# A nanobody against the helical surface of a MerR-family regulator

The surface covered by this nanobody belonged to a MerR-family transcriptional regulator from Thermobaculum terrenum. It consisted of two helical stretches and the short loop between them, with leucines, valines and an isoleucine lying alongside arginines and acidic residues. All structures and binding effects described here were predicted by computation, and none was measured in a laboratory.

Target sequence, possibly a single domain of the protein: MDQDKRLTYYRIETASQVVGMPPATIRYYARVGLVRTRREGREELLDEQEIARLRRIRRLREDLGINTAGVEVVMRLLDELESLRARLAETR

Starting nanobody: EVQLVESGGGLVQAGGSLRLFCAASGFGEDYELTAWLRQAPGKRREWVALILRGGKAVYADSVKDRFTISRDNAKNTVSLQMNSLKPEDTAIYFCARLYKSRGVLWGQGTQVTVSS

In silico complex, binder last:
């Protein structure tokens, strides 16, 4: 069995157990675009980057008690910040 | 090693104003946001406002237009200006900081009491 982390994909049910988040909640986040999924046949899959995003969402919800609407705003703003930082690093 | 220390709490009459401060005693390069939360007696802790490292702020509906969160980079502090205070704003106010790798760091809290 290959230990390469770049090849690891998670079914939604497995992601639910790994992150500690109900599968329906993960599906909701996929519908609203907070995480991305890849469809392979009948399966909906998340890569490790998306697992990390779910963990961040969980921390905002569980540790800080931010409601779902607030999490959506925070996640979009964090994505904008990361994009800006990437452009600045590229330009030096 | 990193600690958050809140200050500025106290007693104020309804309709009044108060400013809270959160000072960080170390710099984590991987933090994402600083938040204010509050907990009233017998209630669950709830978030109030947060400010992203980039400076954008987000507010809970209950405090929108009355509270302003801001950052002072020179002093490594985050403040919460609270205007038009109501008795239901009475709570212990906590500062918290979210980091990418280590999760959430909490301060010990500062009491705010709003009298009628």
């Amino acid at each position: 069995m290959d230990q390469d982390k770049r090849l690891t994909y998670y079914r939604i049910e497995t992601a639910s157990q790994v992150v500690g988040m109900p599968p329906a909640t993960i599906r909701y986040y996929a519908r609203v675009g907070l995480v991305r999924t890849r469809r392979e046949g009948r399966e909906e899959l998340l890569d490790e980057q998306e697992i990390a995003r779910l963990r961040r969402i969980r921390r905002l919800r569980e540790d800080l008690g931010i409601n779902t609407a607030g999490v959506e705003v925070v996640m979009r703003l964090l994505d904008e910040l990361e994009s800006l930082r990437a452009r600045l690093a590229e330009t030096r | 090693e990193v600690q958050l220390v809140e200050s500025g709490g106290g007693l104020v009459q309804a309709g009044g104003s108060l400013r809270l401060f959160c000072a960080a005693s170390g710099f984590g390069e991987d933090y994402e946001l600083t938040a204010w939360l509050r907990q009233a007696p017998g209630k669950r802790r709830e978030w109030v406002a947060l400010i992203l490292r980039g400076g954008k702020a987000v507010y809970a509906d209950s405090v929108k237009d009355r509270f302003t969160i801001s950052r002072d980079n020179a002093k490594n502090t985050v403040s919460l200006q609270m205007n038009s205070l109501k008795p239901e704003d009475t709570a212990i106010y906590f500062c918290a900081r979210l980091y990418k790798s280590r999760g959430v760091l909490w301060g010990q809290g500062t009491q705010v009491t709003v009298s009628s």

Residues were numbered sequentially along each chain, without an antibody numbering scheme. Each trial was built on, and compared with, the best design up to that point, called the parent.

In the starting model, binder framework residues Leu37, Trp47 and Trp106 covered the region of target Asp63, Leu64 and Ile66. CDR2 lay against target Val73, Val74, Leu77 and Leu78. Binder Glu32 in CDR1 and Lys100 in CDR3 formed salt bridges with target Arg56 and Glu82, respectively.

## CDR2 and the neighbouring loops

Trial 1, Leu33Tyr/Val58Tyr, had a large negative predicted effect. In the parent, binder Leu33 in CDR1 only grazed target Leu60, Leu64 and Val74, while binder Val58 in CDR2 rested on target Val73. The variant could not be placed reliably, so its contacts were unknown. Tyrosine adds bulk and a hydroxyl that is costly to bury without a partner, which may have suited one or both nonpolar sites poorly.

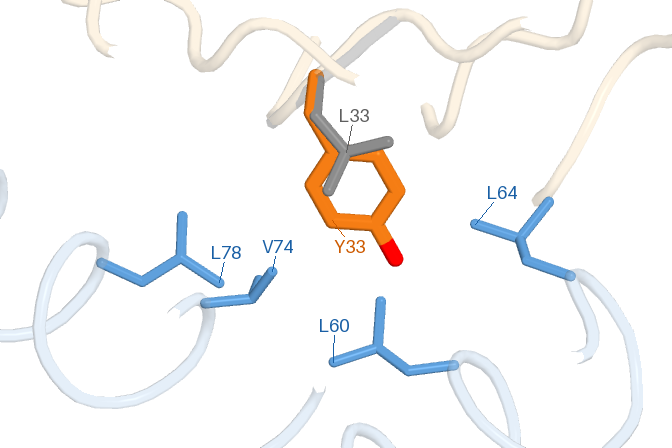
Leu33Tyr laid onto the parent's pose, with the old side chain in gray, the new one in orange, and target Leu60, Leu64, Val74 and Leu78 in blue. Dashes in these pictures mark polar contacts in a single prediction; the description keeps to bonds found in a majority of the models.

With Leu50Asp/Leu52Phe in trial 2, the modelled interface deteriorated sharply. Both CDR2 leucines had made hydrophobic contacts, Leu50 with target Val74 and Leu52 with target Leu77 and Leu78. No trustworthy binding geometry emerged for the variant. Stripping water from a carboxylate next to a valine was a plausible cost, but this trial did not separate the two substitutions.

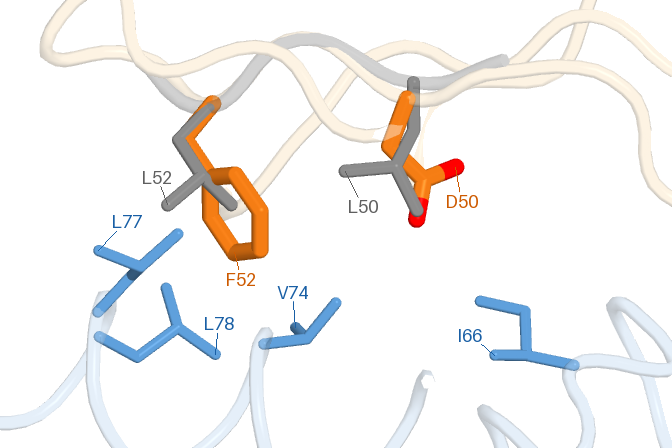
Leu50Asp/Leu52Phe laid onto the parent's pose, near target Ile66, Val74, Leu77 and Leu78.

Trial 3 introduced Leu50Phe/Arg53Tyr/Gly103Arg, and the modelled interaction got weaker. Binder Arg53 had sat close to the like charge of target Arg85, so replacing it could have eased repulsion. However, the variant also enlarged the side chain facing target Val74 and put a positive charge where binder Gly103 had brushed target Arg59. Crowding or fresh repulsion may have outweighed any relief, though the pose was too uncertain to tell.

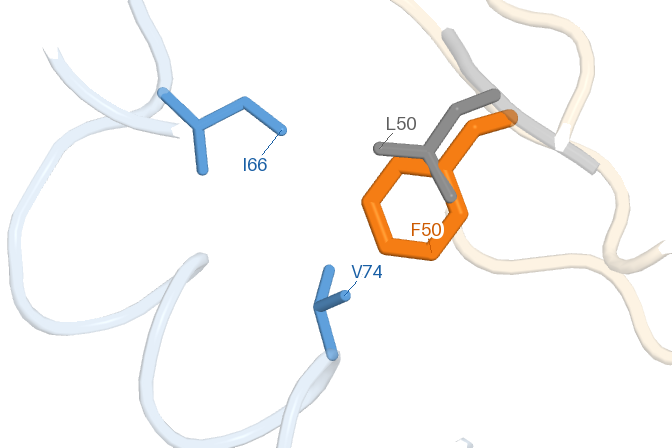
Leu50Phe beside target Ile66 and Val74.

The predicted effect of Glu32Gln/Ala96Met/Gly103Trp, in trial 4, was negative. Neutral glutamine could not preserve the salt bridge between binder Glu32 and target Arg56. In CDR3, Ala96 and Gly103 had been in faint contact with target Leu64 and Arg59, respectively, and both became much larger. Lacking a dependable model of the complex, the trial left charge loss and added bulk as equally open explanations.

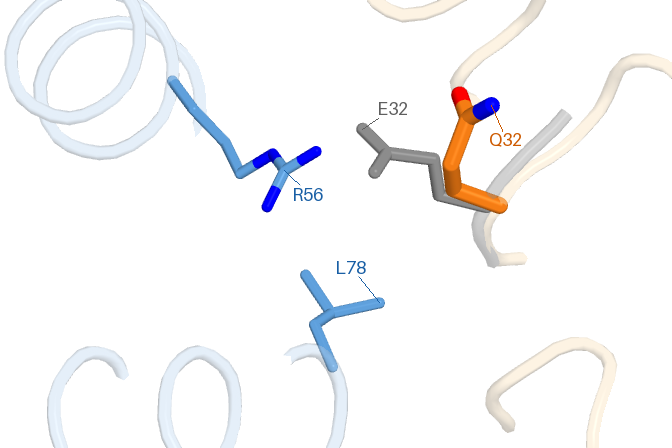
Glu32Gln laid onto the parent's pose, with target Arg56 and Leu78.

In trial 5, the single substitution Leu50Thr made the modelled interaction weaker. Threonine is shorter and more polar than leucine and probably covered target Val74 less well, although the variant had no reliable pose to confirm this. The loss could be assigned to binder position 50, and a preference for leucine there also fitted the earlier variants carrying aspartate and phenylalanine.

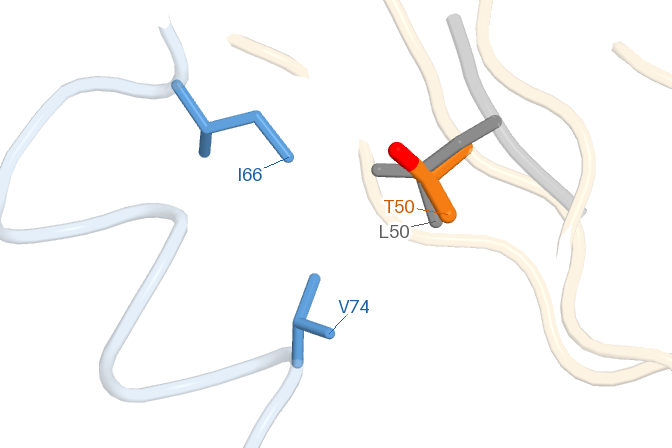
Leu50Thr next to target Ile66 and Val74.

Trial 6 paired Val58Lys/Gly103Leu, and the modelled interface deteriorated. A charged side chain replaced the binder valine on target Val73, and a leucine replaced the flexible CDR3 glycine near target Arg59. The new contacts could not be established. Lysine may have been a poor match for the nonpolar patch, or the loop may have needed a backbone shape that glycine adopts most easily.

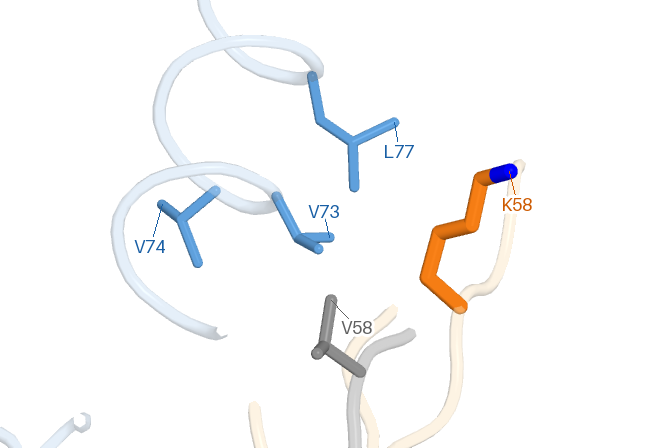
Val58Lys with target Val73, Val74 and Leu77.

## The target's arginines

Trial 7 introduced Arg53Thr/Val58Leu/Arg102Asn, and the modelled interaction got stronger. Binder Thr53 formed a hydrogen bond with target Arg85, where two positive charges had previously been close. Binder Leu58 kept the contact with target Val73. In CDR3, Arg102 had lacked a consistent partner, whereas Asn102 lay against target Arg56 and Arg59. It hydrogen-bonded to target Arg56 and the backbone of target Arg55, and through its own backbone to target Arg59.

Elsewhere, binder Glu32 gained a salt bridge with target Arg85 and contact with target Leu78. Binder Leu98 shifted from target Arg59 to Arg56, and binder Val104 left target Asp63. Replacing positive charges with small, neutral hydrogen-bonding groups probably suited this arginine-rich surface, but no substitution was tested alone. All three were carried forward in the new parent.

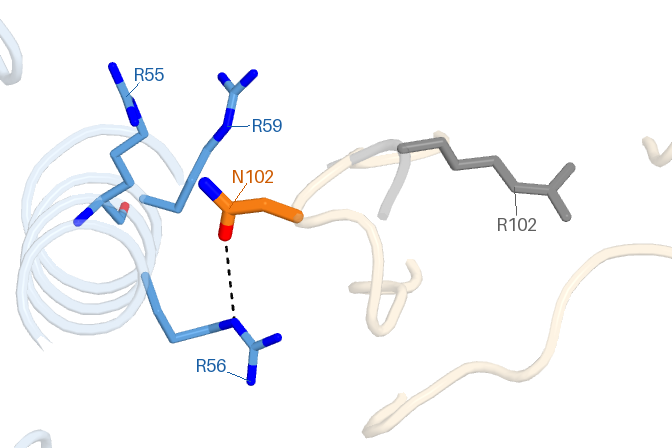
Arg102Asn with target Arg55, Arg56 and Arg59, the earlier binder laid onto the new pose.

## The hydrophobic patch spanning both helices

With Leu33Phe/Leu58Phe/Ala96Pro in trial 8, the predicted effect was strongly negative. Binder Leu33 and Ala96 had both skimmed target Leu64, and binder Leu58 had rested on target Val73. The variant found no convincing placement. Proline lacks a backbone amide hydrogen and could have disturbed the strand leading into CDR3, or a new ring could have caused crowding. The result applied only to the combination.

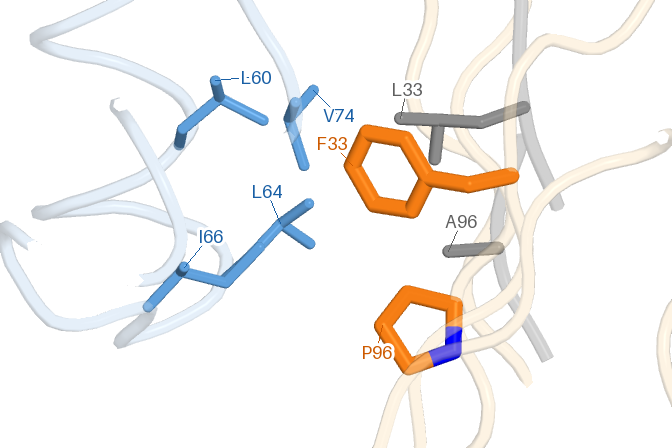
Leu33Phe/Ala96Pro near target Leu60, Leu64, Ile66 and Val74.

Trial 9, Leu33Val/Tyr99Trp, left the modelled interaction much weaker. Binder Leu33 had only just reached target Leu60, Leu64 and Val74, and binder Tyr99 had made marginal contact with target Arg56. A shorter valine might have left a gap, and tryptophan might have reshaped CDR3, but the variant's position was too doubtful to check either idea.

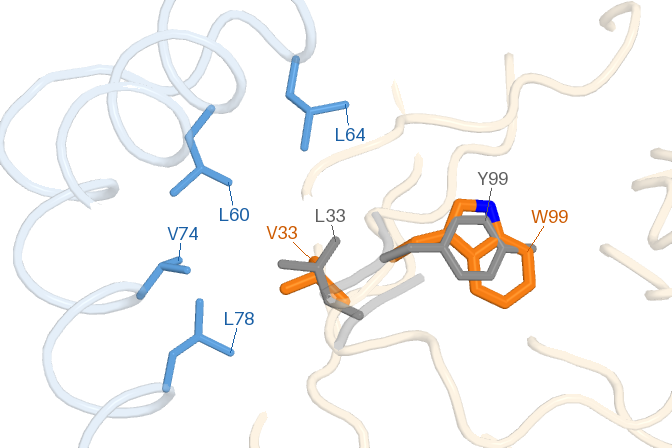
Leu33Val/Tyr99Trp with target Leu60, Leu64, Val74 and Leu78.

In trial 10, Leu33Phe was made alone, and the modelled interface improved. Where leucine had made glancing contact, the phenyl ring packed against target Leu60 and Leu64. Binder Leu58 also gained contact with target Val74, while binder Leu98 lost contact with target Leu60. A larger, wholly nonpolar side chain apparently filled the available space better. Phe33 joined the parent, and its result implied that the loss in trial 8 involved Leu58Phe, Ala96Pro or their interplay with this ring.

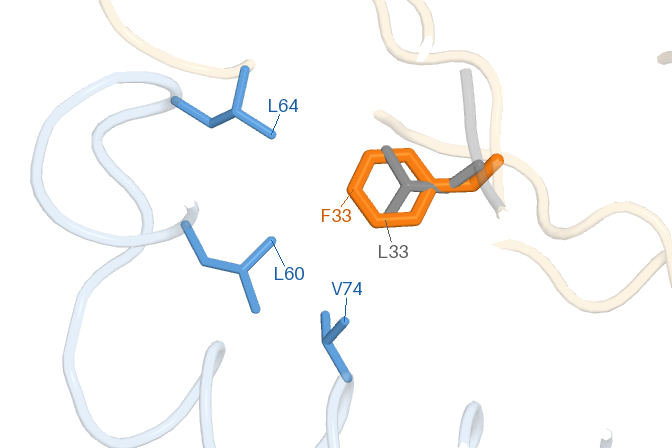
Leu33Phe facing target Leu60, Leu64 and Val74.

Phe33Met/Leu98Asp, in trial 11, had a large negative predicted effect. Binder Met33 still reached target Leu60 but no longer packed against target Leu64. Binder Asp98 gave up leucine's contact with target Arg56 and formed a salt bridge with target Arg59. The backbones of binder Tyr99 and Lys100 lost their hydrogen bonds to target Arg56, and binder Leu58 left target Leu77, although binder Val104 regained target Asp63. The new charge pair seemed insufficient to repay the lost packing and backbone bonds.

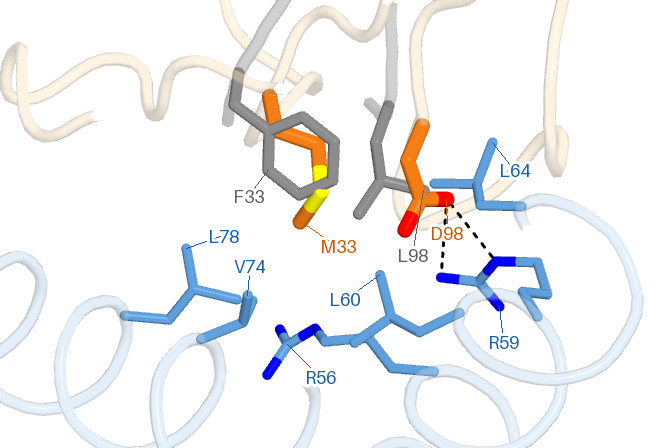
Phe33Met/Leu98Asp among target Arg56, Arg59, Leu60, Leu64, Val74 and Leu78.

## CDR2 along the second helix

Trial 12 tested Leu58Asp, and the modelled interface deteriorated greatly. In the parent, binder Leu58 spanned target Val73, Val74 and Leu77. No credible pose was obtained with aspartate. The likely reason was that a short, charged side chain gave up hydrophobic contact at a site where none of those target side chains could compensate its charge.

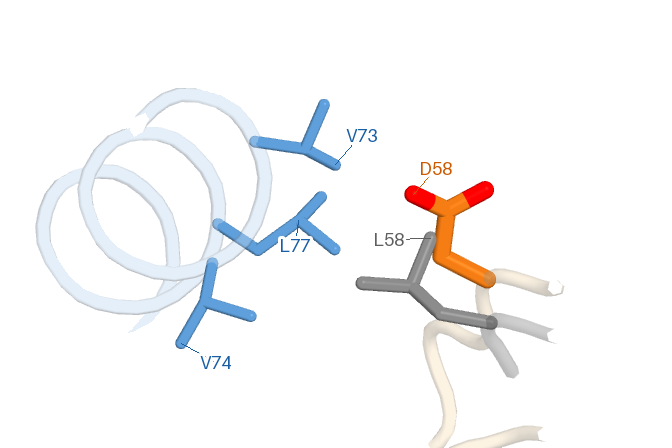
Leu58Asp beside target Val73, Val74 and Leu77.

The predicted effect of Leu52Phe/Ala57Ile, in trial 13, was positive. Binder Phe52 retained leucine's contacts with target Leu77 and Leu78 and extended to target Val74, while binder Lys100 gained contact with target Arg85. Binder position 57 had no consistent target partner before or after. Wider coverage by the ring was a reasonable explanation, but an indirect contribution from isoleucine could not be excluded. Both substitutions entered the parent. In hindsight, Leu50Asp looked the likelier liability in trial 2, though the backgrounds differed.

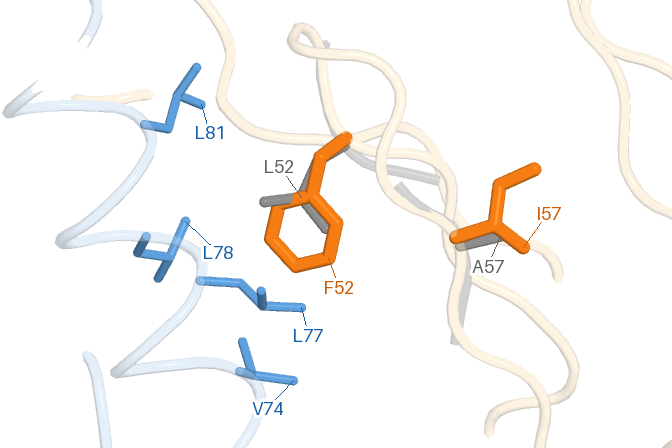
Leu52Phe/Ala57Ile with target Val74, Leu77, Leu78 and Leu81.

## The charged rim

Trial 14, Glu29Asp/Asp30Asn/Lys56Asp, left the modelled interaction essentially unchanged. Binder position 29 remained without a steady partner, and binder Asn30 newly grazed target Arg85. Binder Lys56 had formed a salt bridge with target Glu80, whereas Asp56 brought a like charge near that glutamate and leaned on target Leu77. Binder Lys100 also lost its salt bridge with target Glu82 and its packing against target Arg85. These mostly unfavorable changes did not explain the neutral result. The parent was retained.

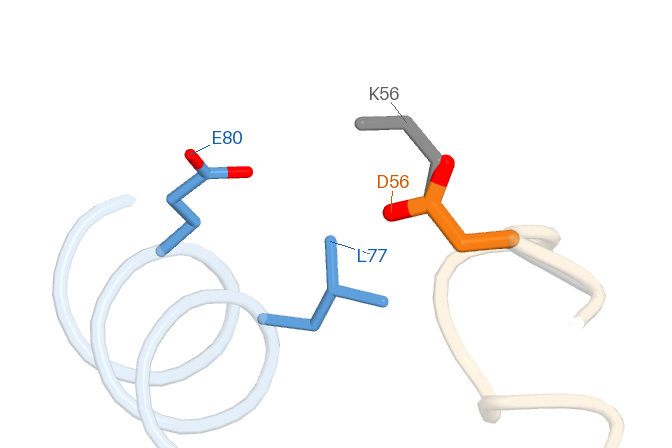
Lys56Asp near target Leu77 and Glu80.

With Thr53Val/Leu98Pro/Ser101Tyr in trial 15, the modelled interaction got far weaker. Binder Leu98 had lain against target Arg56, binder Ser101 had brushed the same residue, and binder Thr53 had lightly touched target Leu81 and Arg85. None of the replacements held a lasting contact. Binder Glu32 lost its salt bridge with target Arg85, and binder Lys100 lost its backbone bond to target Arg56. That lysine also moved away from the like charge of target Arg85, and binder Val104 picked up target Asp63. Proline may have distorted CDR3, but its share was not isolated.

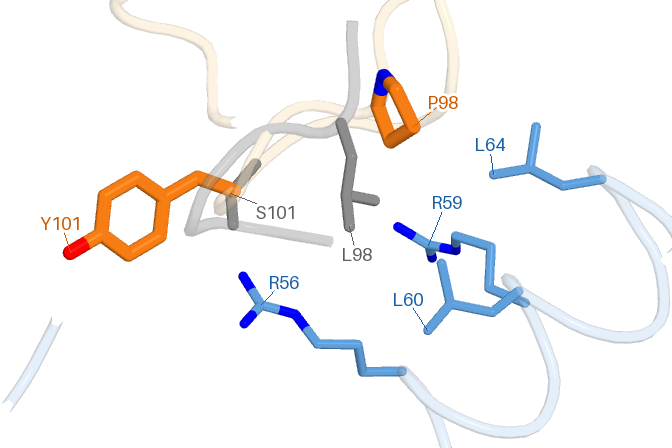
Leu98Pro/Ser101Tyr with target Arg56, Arg59, Leu60 and Leu64.

Trial 16 combined Glu32Leu/Phe52Leu/Lys100Pro, and the modelled interface deteriorated. Binder Leu32 contacted target Leu78, Leu81 and Glu82 but could not replace glutamate's salt bridges with target Arg56 and Arg85. Binder Leu52 exchanged target Val74 for Leu81. Binder Pro100 kept the backbone bond to target Arg56 and lost the salt bridge with target Glu82. Binder Asn102 gained a hydrogen bond to the backbone of target Ala52 but stopped packing against target Arg59, and binder Leu98 left target Arg56. The added contacts apparently did not offset the combined losses.

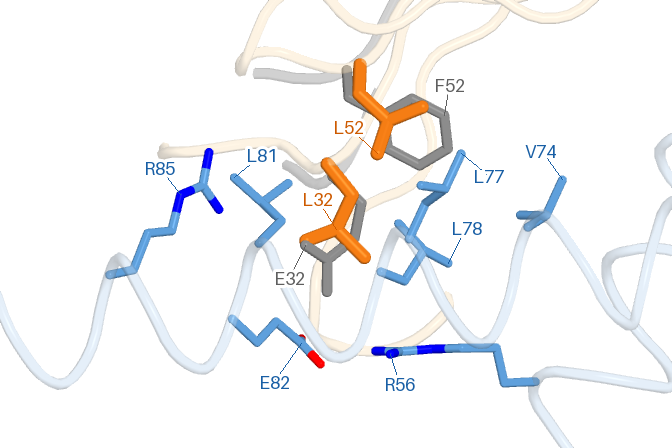
Glu32Leu/Phe52Leu among target Arg56, Val74, Leu77, Leu78, Leu81, Glu82 and Arg85.

## The whole interface

The best design was the one from trial 13, carrying Leu33Phe/Leu52Phe/Arg53Thr/Ala57Ile/Val58Leu/Arg102Asn. Its interface was predicted with confidence, and its modelled interaction was much stronger than that of the starting nanobody.

Final sequence: EVQLVESGGGLVQAGGSLRLFCAASGFGEDYEFTAWLRQAPGKRREWVALIFTGGKILYADSVKDRFTISRDNAKNTVSLQMNSLKPEDTAIYFCARLYKSNGVLWGQGTQVTVSS

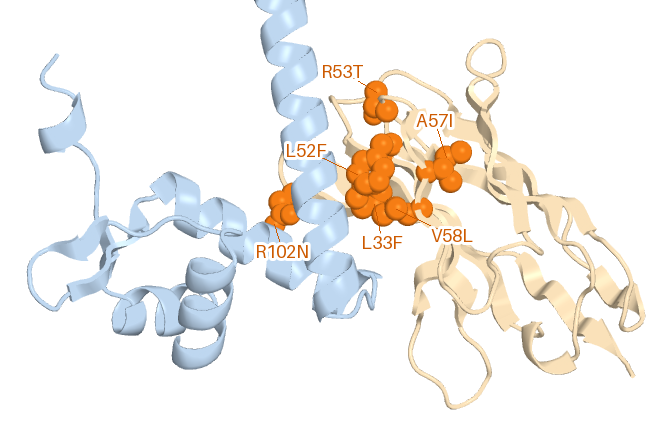
The final complex, with the target in pale blue, the binder in pale orange and the side chains that differ from the start as orange spheres.

The predictions favored nonpolar side chains over the target's hydrophobic patch: binder Phe33 on target Leu60 and Leu64, binder Phe52 on target Val74, Leu77 and Leu78, and binder Leu58 on target Val73 and Leu77. Framework Leu37, Trp47 and Trp106 covered target Leu64 and Ile66 and were never varied.

Around that patch, they favored acidic or neutral polar partners for the target's arginines. Binder Glu32 bridged target Arg56 and Arg85, while binder Asn102 and the CDR3 backbone hydrogen-bonded around target Arg55, Arg56 and Arg59, with binder Leu98 resting against target Arg56. Binder Lys56 and Lys100 paired with target glutamates, though those salt bridges appeared dispensable in one variant.

The clearest things to avoid, according to the predictions, were threonine at binder position 50 and aspartate at binder position 58, each unfavorable alone. Prolines in CDR3, replacements of binder Gly103 and removal of the charge at binder position 32 also accompanied weaker modelled interactions, but only ever alongside other substitutions.